How does an antibody grip a mostly helical surface where charged and amide side chains surround small nonpolar patches? That is the problem posed by this site on a bacterial heme-binding protein. All structures and outcomes here are computed predictions, untested by experiment.

Target: MITLEEAKGIVSAAEQKAQQMGQPMNIAVMDAGRNLVAFHRMDGAWVASIDIAIDKAFTSAGRGLTTREIGEMAQPGQPLFGINTTNGGRIVIFAGGVPLMRDGEVVGAVGVSGGTPDEDHEVAEAGVATFG

Starting antibody Fv: VH: QVQLTESGPGLVAPSQSLSITCTVSGFSHTYYVDHWVRQPPGKGLEWLVVIYSSGKTYYNSALKSRLSISKDNSKSQVFLKMNSLQTDDTAMYYCARGYFMAYWGQGTTLTVSS VL: DIELTQSPATLSVTPGDSVSLSCRASQSINRFLHWYQQKSHESPRLLIKYASRSASGIPSRFSGSGSGTDFTLSINSVETEDFGMYFCQQDYSSTLTFGGGTKLEIK

Computed backbone of the complex, before any changes:
Amino acid sequence: MITLEEAKGIVSAAEQKAQQMGQPMNIAVMDAGRNLVAFHRMDGAWVASIDIAIDKAFTSAGRGLTTREIGEMAQPGQPLFGINTTNGGRIVIFAGGVPLMRDGEVVGAVGVSGGTPDEDHEVAEAGVATFG
Amino acid sequence: QVQLTESGPGLVAPSQSLSITCTVSGFSHTYYVDHWVRQPPGKGLEWLVVIYSSGKTYYNSALKSRLSISKDNSKSQVFLKMNSLQTDDTAMYYCARGYFMAYWGQGTTLTVSS
Amino acid sequence: DIELTQSPATLSVTPGDSVSLSCRASQSINRFLHWYQQKSHESPRLLIKYASRSASGIPSRFSGSGSGTDFTLSINSVETEDFGMYFCQQDYSSTLTFGGGTKLEIK
């Protein structure tokens, strides 16, 4: 289970990467139980992306996969087509969510939103890189 | 498939200015991060500058007074300008794309000689 | 600026040997260290990102480890195609830097 201190370190590293890129982001960290542990909205980050960042973390924590990977499996003709209609519509099928792993187990996830999905994913990866 | 191609003057006299162009093809998104990196003959890599998709730039601290970077999204081009050239600016100049420089051009040689 | 010191400057090995290349940062950079390979007459190629994560298409014999100030690139069972230069690079700072490089050459 991820701690608050660990989550704060992750948010700080993700925020630093977003600042370097010049792209304001919403950054969420959830534990393995899909409980929000930490959240930062950078100044200028699009408010409509607040829930998207949280739901990217929600999605990755529950599946142990990046939201990019889930998105690939969710395309028409793929095994998980329609998954975004489950869980009250909270499943995000585009990049920006990354699971936190410890000893092969999911202990949480990072969700980032405010730029393009690829930018969001890179910011999330920078946060994850500090964990472990 | 992403390809980067540098084009530049080849030979330049000291004190003059350099202008090098990187042309990018095969990239389907307008959101990109671009770098310039140089390598003097027989030596290591020296990072010069980055331009982020947002337009934000950072420069090599020792060279920032002589460097500028710009881009033209409509032509998929990134430009490096360097002023006040000296002979120790002789190097291979590369453009690279990506947050981790996953795509590199083949480089263009600049020789600064009087 | 953050200095990256690579050692040794040159490694002479026989194909089949396993080797380790060192990169030391002048301050803690967490895991914001990346490794590149440059073969003779070629452009650099990304091998490892964030100290230990393989880039796409990189053979499993390449692995990375470390955090903070001390980082290692390991090549298990060197192949003839692996000879060339290896560079570490940090993006912890907004002003990126490369290490001086390690040359891997045939003994």
């Amino acid at each position: 289970m991820i701690t608050l201190e660990e989550a704060k370190g992750i948010v700080s590293a993700a925020e630093q990467k977003a600042q370097q890129m010049g792209q304001p982001m919403n950054i969420a960290v959830m534990d393995a139980g899909r409980n929000l542990v930490a959240f930062h909205r950078m100044d200028g980050a699009w408010v409509a992306s607040i829930d998207i960042a949280i739901d990217k973390a929600f999605t990755s924590a529950g599946r142990g996969l990046t939201t990019r990977e889930i998105g690939e499996m969710a395309q028409p003709g793929q095994p998980l087509f329609g998954i975004n209609t489950t869980n009250g519509g909270r499943i995000v099928i585009f990049a920006g969510g990354v699971p936190l792993m410890r000893d092969g187990e999911v202990v949480g996830a990072v969700g980032v939103s405010g730029g393009t999905p690829d930018e969001d994913h890179e910011v999330a990866e920078a946060g994850v890189a500090t964990f472990g | 498939q992403v390809q980067l191609t540098e084009s530049g003057p080849g030979l330049v006299a000291p004190s003059q200015s350099l202008s090098i162009t990187c042309t990018v093809s095969g990239f389907s998104h307008t959101y990109y991060v671009d770098h310039w990196v140089r390598q003097p003959p027989g030596k290591g890599l020296e990072w010069l500058v980055v331009i982020y998709s947002s337009g934000k730039t950072y420069y090599n601290s020792a060279l920032k007074s002589r460097l500028s970077i710009s881009k033209d999204n409509s032509k998929s081009q990134v430009f490096l300008k360097m002023n006040s050239l000296q002979t120790d600016d002789t190097a291979m100049y590369y453009c690279a794309r990506g947050y981790f420089m996953a795509y590199w051009g083949q480089g263009t040689t600049l020789t600064v000689s009087s | 600026d953050i200095e990256l010191t690579q050692s040794p400057a040159t490694l002479s090995v026989t194909p089949g040997d396993s080797v380790s290349l060192s990169c030391r940062a002048s301050q803690s950079i967490n895991r914001f260290l990346h490794w590149y390979q440059q073969k003779s007459h070629e452009s650099p190629r990304l091998l490892i990102k964030y100290a230990s994560r393989s880039a796409s298409g990189i053979p499993s014999r390449f692995s990375g480890s470390g955090s903070g100030t001390d980082f290692t690139l390991s090549i298990n069972s060197v192949e003839t195609e692996d000879f060339g230069m290896y560079f570490c690079q940090q993006d912890y700072s907004s002003t990126l830097t490369f290490g001086g490089g390690t040359k891997l050459e045939i003994k």

H: and L: mark the antibody's heavy and light chains, each numbered sequentially; unprefixed residues belong to the target. Each design is compared with its parent sequence, the best so far.

## Design 1: Tryptophans

What follows from H:tyrosine 99 to tryptophan and L:tyrosine 50 to tryptophan? H:Tyr99 rests against Met21 and Glu122, and L:Tyr50 against Glu125, Ala126 and Ala129.

Result: A large predicted loss, with no reliable binding pose. The bigger rings may not fit, though their effects cannot be separated.

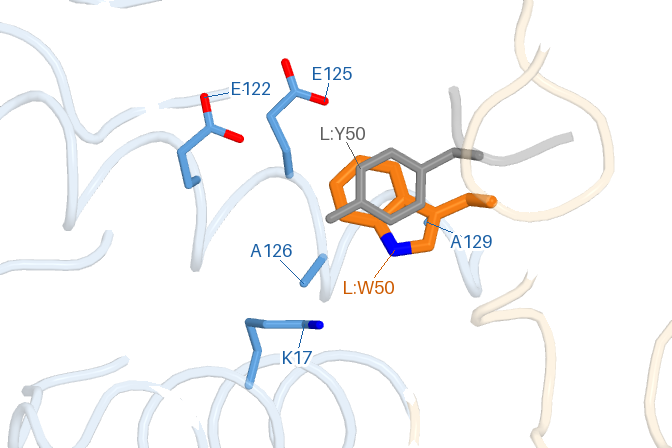
L:tyrosine 50 to tryptophan, with the old side chain gray, the new orange, and target residues Lys17, Glu122, Glu125, Ala126 and Ala129 blue. Throughout, dashed lines are the polar contacts of just the one model drawn; only those that persist from model to model count as bonds in the text.

## Design 2: An added charge

Does H:alanine 102 to glutamate matter? This CDR-H3 alanine has no consistent target contact.

Result: It brings a predicted gain and joins the parent sequence. The glutamate makes no lasting contact either, so the contacts leave the gain unexplained.

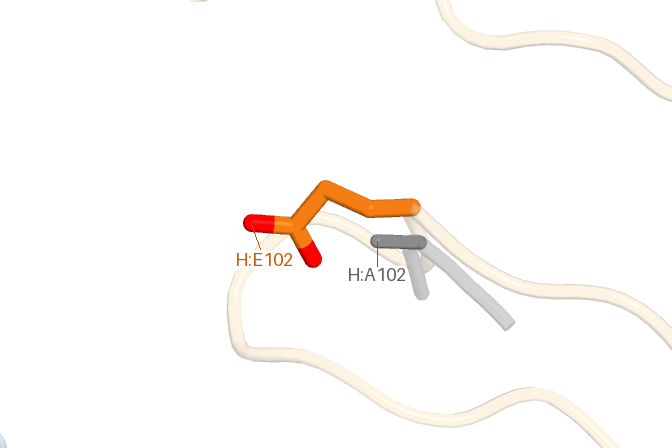
H:alanine 102 to glutamate, with no target residue close enough to draw.

## Design 3: Rings and acids

What about L:tyrosine 50 to glutamate with L:aspartate 91 to tyrosine? L:Tyr50 covers Glu125, Ala126 and Ala129, while L:Asp91 forms a salt bridge with Lys17 and a backbone hydrogen bond to Gln20.

Result: The predicted loss is large, and no credible pose emerges. Placing an acid near Glu125 and removing Lys17's partner could both contribute.

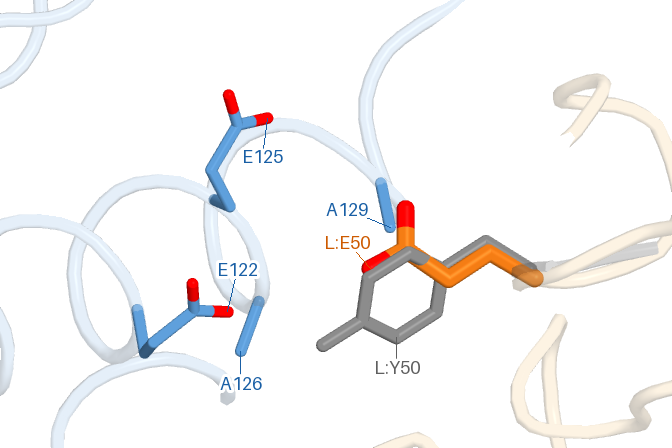
L:tyrosine 50 to glutamate, overlaid on the earlier pose beside Glu122, Glu125, Ala126 and Ala129.

## Design 4: Proline and glycine

How do H:tyrosine 58 to proline and L:arginine 31 to glycine fare? The tyrosine leans on Gln20, and the arginine hydrogen-bonds to the backbone of Phe131 and Gly132.

Result: They give a large predicted loss. Neither new residue holds onto the target, which probably outweighs new hydrogen bonds from H:Ser53 to Glu119 and H:Lys56 to Gln19's backbone.

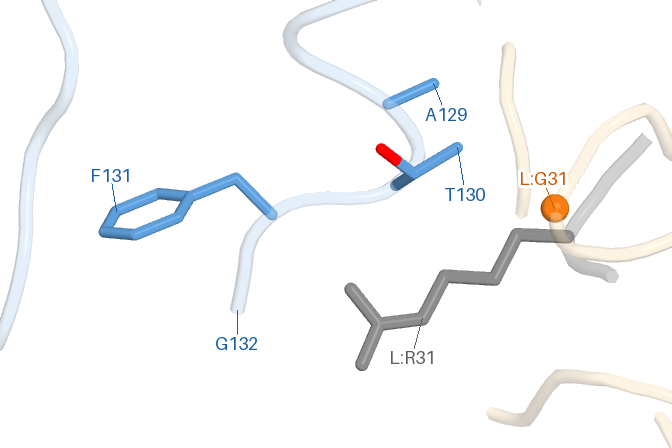
L:arginine 31 to glycine, near Ala129, Thr130, Phe131 and Gly132.

## Design 5: A hydroxyl

What does L:tyrosine 50 to phenylalanine do? The original ring lies across Glu125, Ala126 and Ala129.

Result: A large predicted loss leaves no dependable pose. Only the hydroxyl is gone, suggesting it matters, although the parent's packing contacts do not show why.

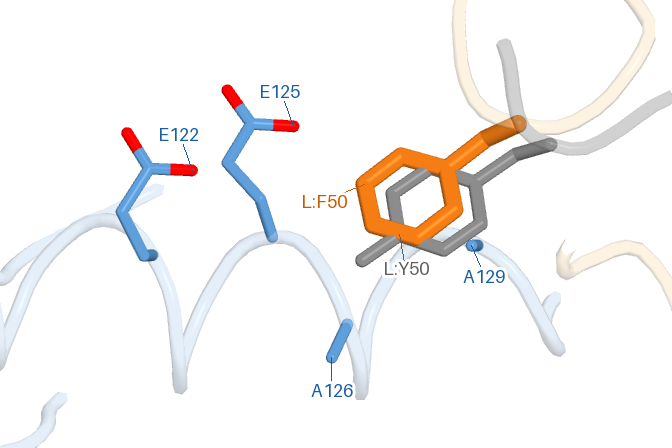
L:tyrosine 50 to phenylalanine, beside Glu122, Glu125, Ala126 and Ala129.

## Design 6: Smaller side chains

What comes of H:tyrosine 99 to serine plus L:tyrosine 92 to leucine? H:Tyr99 touches Met21 and Glu122; the L:Tyr92 backbone hydrogen-bonds to Gln16 and Gln20.

Result: The prediction is essentially unchanged, and the parent stays. H:Ser99 hydrogen-bonds to Glu122, perhaps offsetting lost packing, while L:Leu92 keeps the backbone bonds, which need no particular side chain.

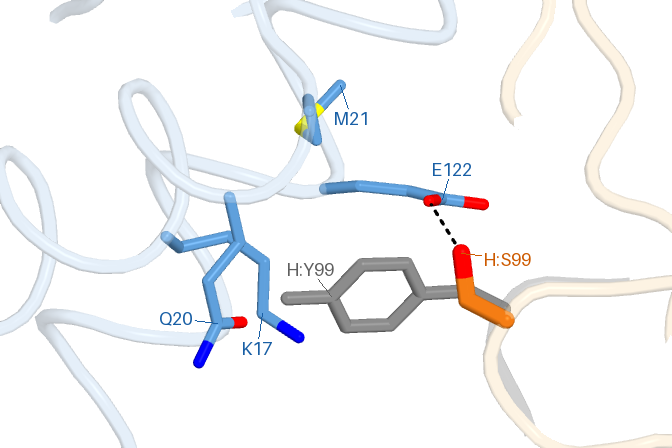
H:tyrosine 99 to serine, near Lys17, Gln20, Met21 and Glu122.

## Design 7: A base in CDR-H1

What is the effect of H:histidine 29 to arginine? The histidine hydrogen-bonds to Asp118.

Result: There is no clear predicted change, so the parent remains. Arginine lies against Asp118 and forms a salt bridge, apparently trading one polar contact for another of similar worth.

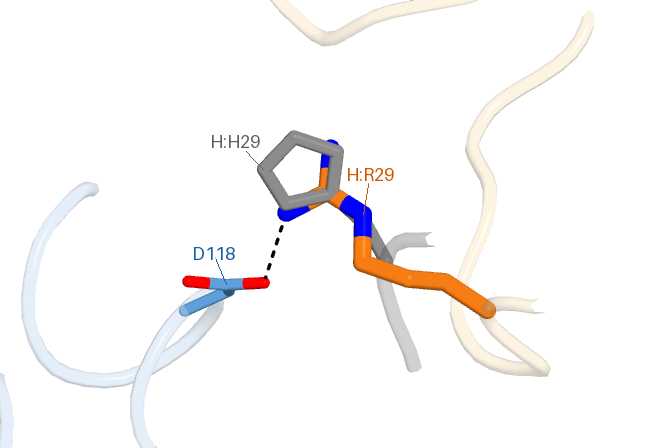
H:histidine 29 to arginine beside Asp118, with the old binder overlaid on the new pose.

## Design 8: Both CDR1 loops

What if H:histidine 29 to arginine accompanies L:arginine 31 to isoleucine? H:His29 bonds to Asp118, and L:Arg31 to the backbone of Phe131 and Gly132.

Result: A predicted gain carries both replacements into the parent sequence. L:Ile31 nestles against Ala129 and Thr130, while H:Arg29 now sits near the like-charged Arg68. Since H:Arg29 alone changes little, isoleucine's nonpolar packing is the likelier source of the gain.

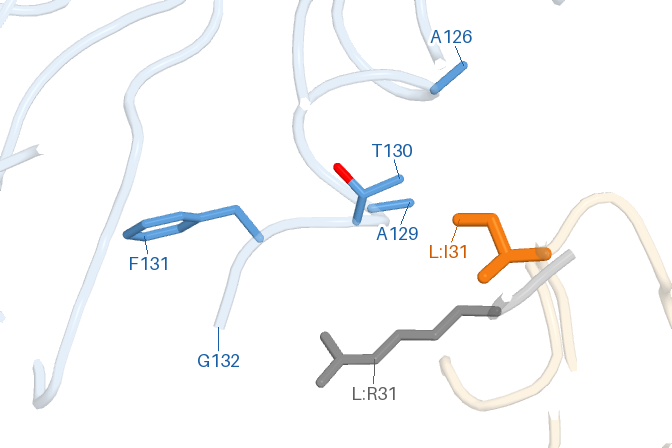
L:arginine 31 to isoleucine, near Ala126, Ala129, Thr130, Phe131 and Gly132.

## Design 9: Nonpolar replacements

How does the interface respond to H:tyrosine 52 to phenylalanine and L:serine 93 to leucine? The tyrosine hydrogen-bonds to Gln20 and touches Met21; the serine only grazes Gln20.

Result: The pair produces a large predicted loss. H:Phe52 contacts Gln20 and Met21 without the hydrogen bond, and the L:Leu93 backbone bonds to Gln20. Other hydrogen bonds appear, but H:Lys56, H:Tyr58 and L:Phe32 lose packing on Gly22, Met21 and Lys17, respectively. That rearrangement may be the cost, and either replacement could cause it.

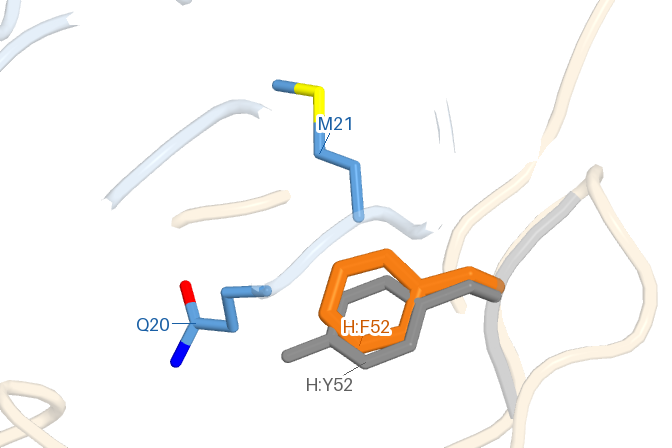
H:tyrosine 52 to phenylalanine beside Gln20 and Met21, with the old binder overlaid on the new pose.

## Design 10: Larger side chains

Where do H:tyrosine 52 to tryptophan and L:serine 94 to arginine lead? H:Tyr52 bonds to Gln20 and touches Met21, while L:Ser94 bonds to Gln20's backbone.

Result: The prediction stays about level, and the parent is kept. H:Trp52 retains only Met21, and H:Tyr58 loses its packing there. L:Arg94 bonds to Gln19's backbone and rests on Gln20, which L:Asp91 also engages, possibly compensating.

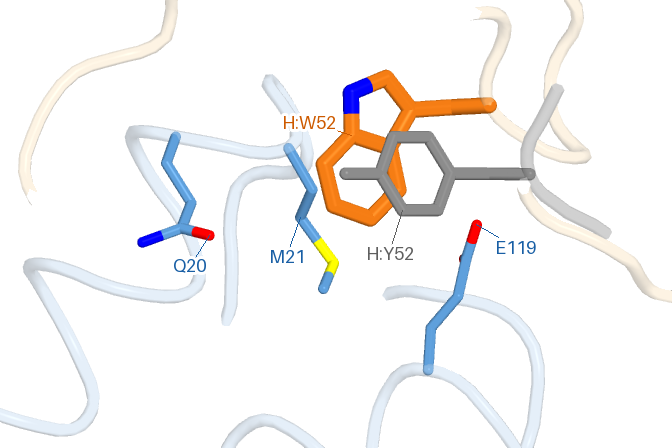
H:tyrosine 52 to tryptophan, near Gln20, Met21 and Glu119.

## Design 11: Bulk in CDR-H2

What happens with H:serine 53 to leucine and H:tyrosine 58 to tryptophan? The serine hydrogen-bonds to Thr116; the tyrosine lies on Met21 and bonds to the backbone of Met21 and Gly22.

Result: A predicted loss follows. H:Leu53 meets Glu119, and H:Trp58 bonds to Gln20's backbone. Despite new contacts nearby, H:Tyr52 loses its Gln20 hydrogen bond and L:Phe32 leaves Ala13 and Gln16, suggesting that the added bulk shifts the fit.

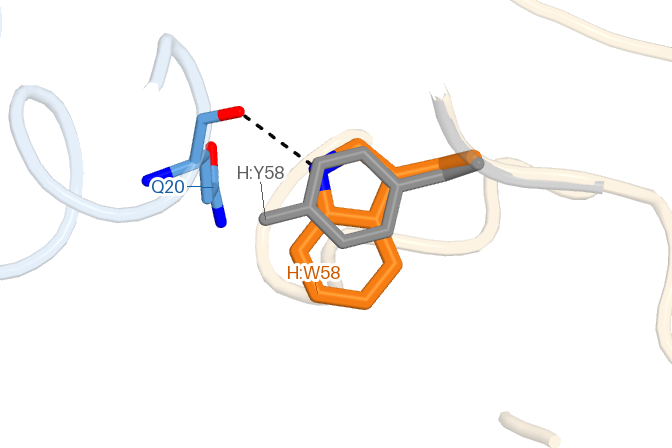
H:tyrosine 58 to tryptophan beside Gln20, with the old binder overlaid on the new pose.

## Design 12: A methyl group

How does L:serine 93 to threonine compare? The serine just brushes Gln20.

Result: Little changes in the prediction, so the parent stands. Threonine's contact is equally faint, and its extra methyl probably has little to press against.

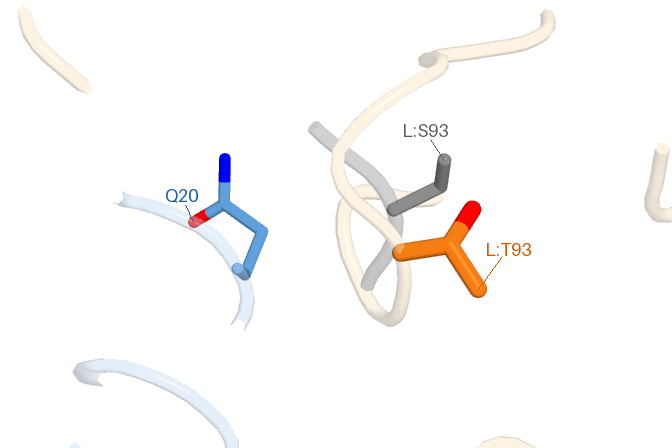
L:serine 93 to threonine, beside Gln20.

## Design 13: Flexible side chains

What results from H:tyrosine 58 to methionine and L:tyrosine 50 to asparagine? H:Tyr58 engages Met21 and Gly22. In this parent, L:Tyr50 hydrogen-bonds to Glu122 and covers Ala126 and Ala129.

Result: The predicted loss is large, with no trustworthy pose. Asparagine may be too short for both roles, and methionine lacks tyrosine's hydroxyl; either could be responsible.

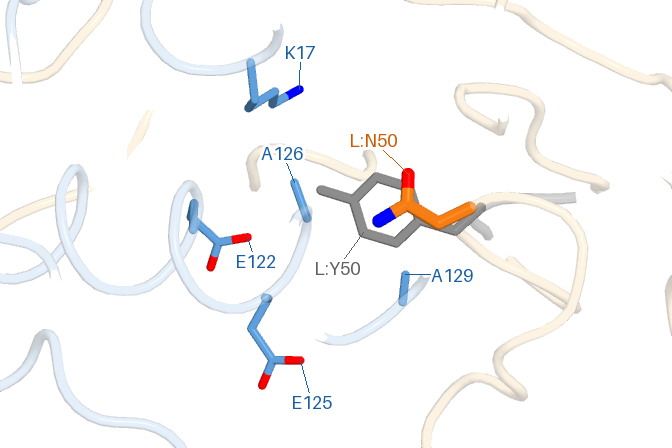
L:tyrosine 50 to asparagine, near Lys17, Glu122, Glu125, Ala126 and Ala129.

## Design 14: The hydroxyl in a new context

What does L:tyrosine 50 to phenylalanine do in the current parent? Here the tyrosine bonds to Glu122 while resting on Ala126 and Ala129.

Result: Again there is a large predicted loss and no convincing pose. Phenylalanine cannot donate a hydrogen bond to Glu122, a plausible reason why the ring alone falls short.

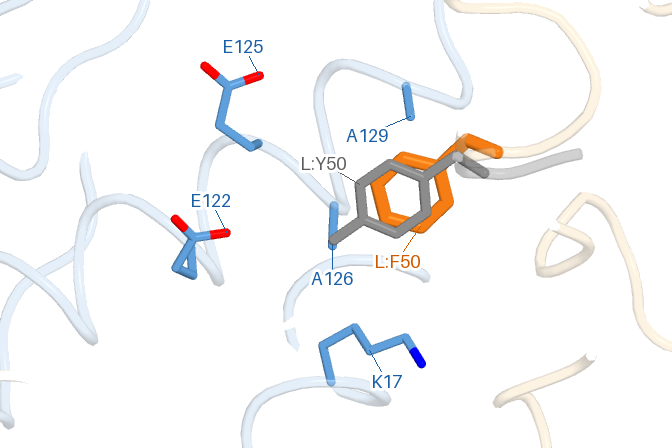
L:tyrosine 50 to phenylalanine, near Lys17, Glu122, Glu125, Ala126 and Ala129.

## What does this target want?

Design 8 is the best overall, a large predicted gain over the start with a confidently modelled interface. It carries H:Glu102, H:Arg29 and L:Ile31.

Final sequence: VH: QVQLTESGPGLVAPSQSLSITCTVSGFSRTYYVDHWVRQPPGKGLEWLVVIYSSGKTYYNSALKSRLSISKDNSKSQVFLKMNSLQTDDTAMYYCARGYFMEYWGQGTTLTVSS VL: DIELTQSPATLSVTPGDSVSLSCRASQSINIFLHWYQQKSHESPRLLIKYASRSASGIPSRFSGSGSGTDFTLSINSVETEDFGMYFCQQDYSSTLTFGGGTKLEIK

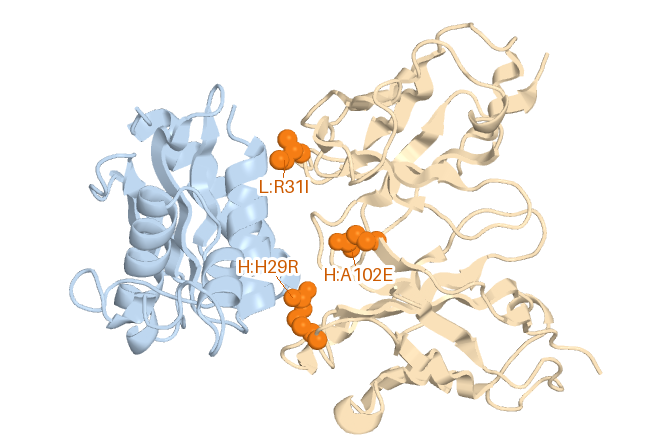
The final complex, with the target pale blue, the binder pale orange and side chains differing from the start as orange spheres.

The predictions most clearly favor L:Tyr50, with its ring over Ala126 and Ala129 and its hydroxyl near Glu122. Beside it, they favor nonpolar L:Ile31 against Ala129 and Thr130. L:Phe32 spans Ala13, Gln16, Lys17 and Ala126, while L:Asp91 and L:Arg53 supply opposite charges to Lys17 and Glu125, though none of these three is tested alone.

Around Gln20, Met21 and Gly22, the favored designs keep H:Tyr52 and H:Tyr58, which combine packing with hydrogen bonding, and small, polar H:Ser53 toward Thr116. H:Glu102 is favored without direct contact. H:Tyr99, L:Tyr92 and L:Ser94 contribute contacts but tolerate the paired replacements of designs 6 and 10.

Above all, the predictions argue against replacing L:Tyr50. Less firmly, since the evidence comes from pairs, they discourage removing the acid opposite Lys17, replacing H:Tyr58, or putting leucine at H:53 or L:93.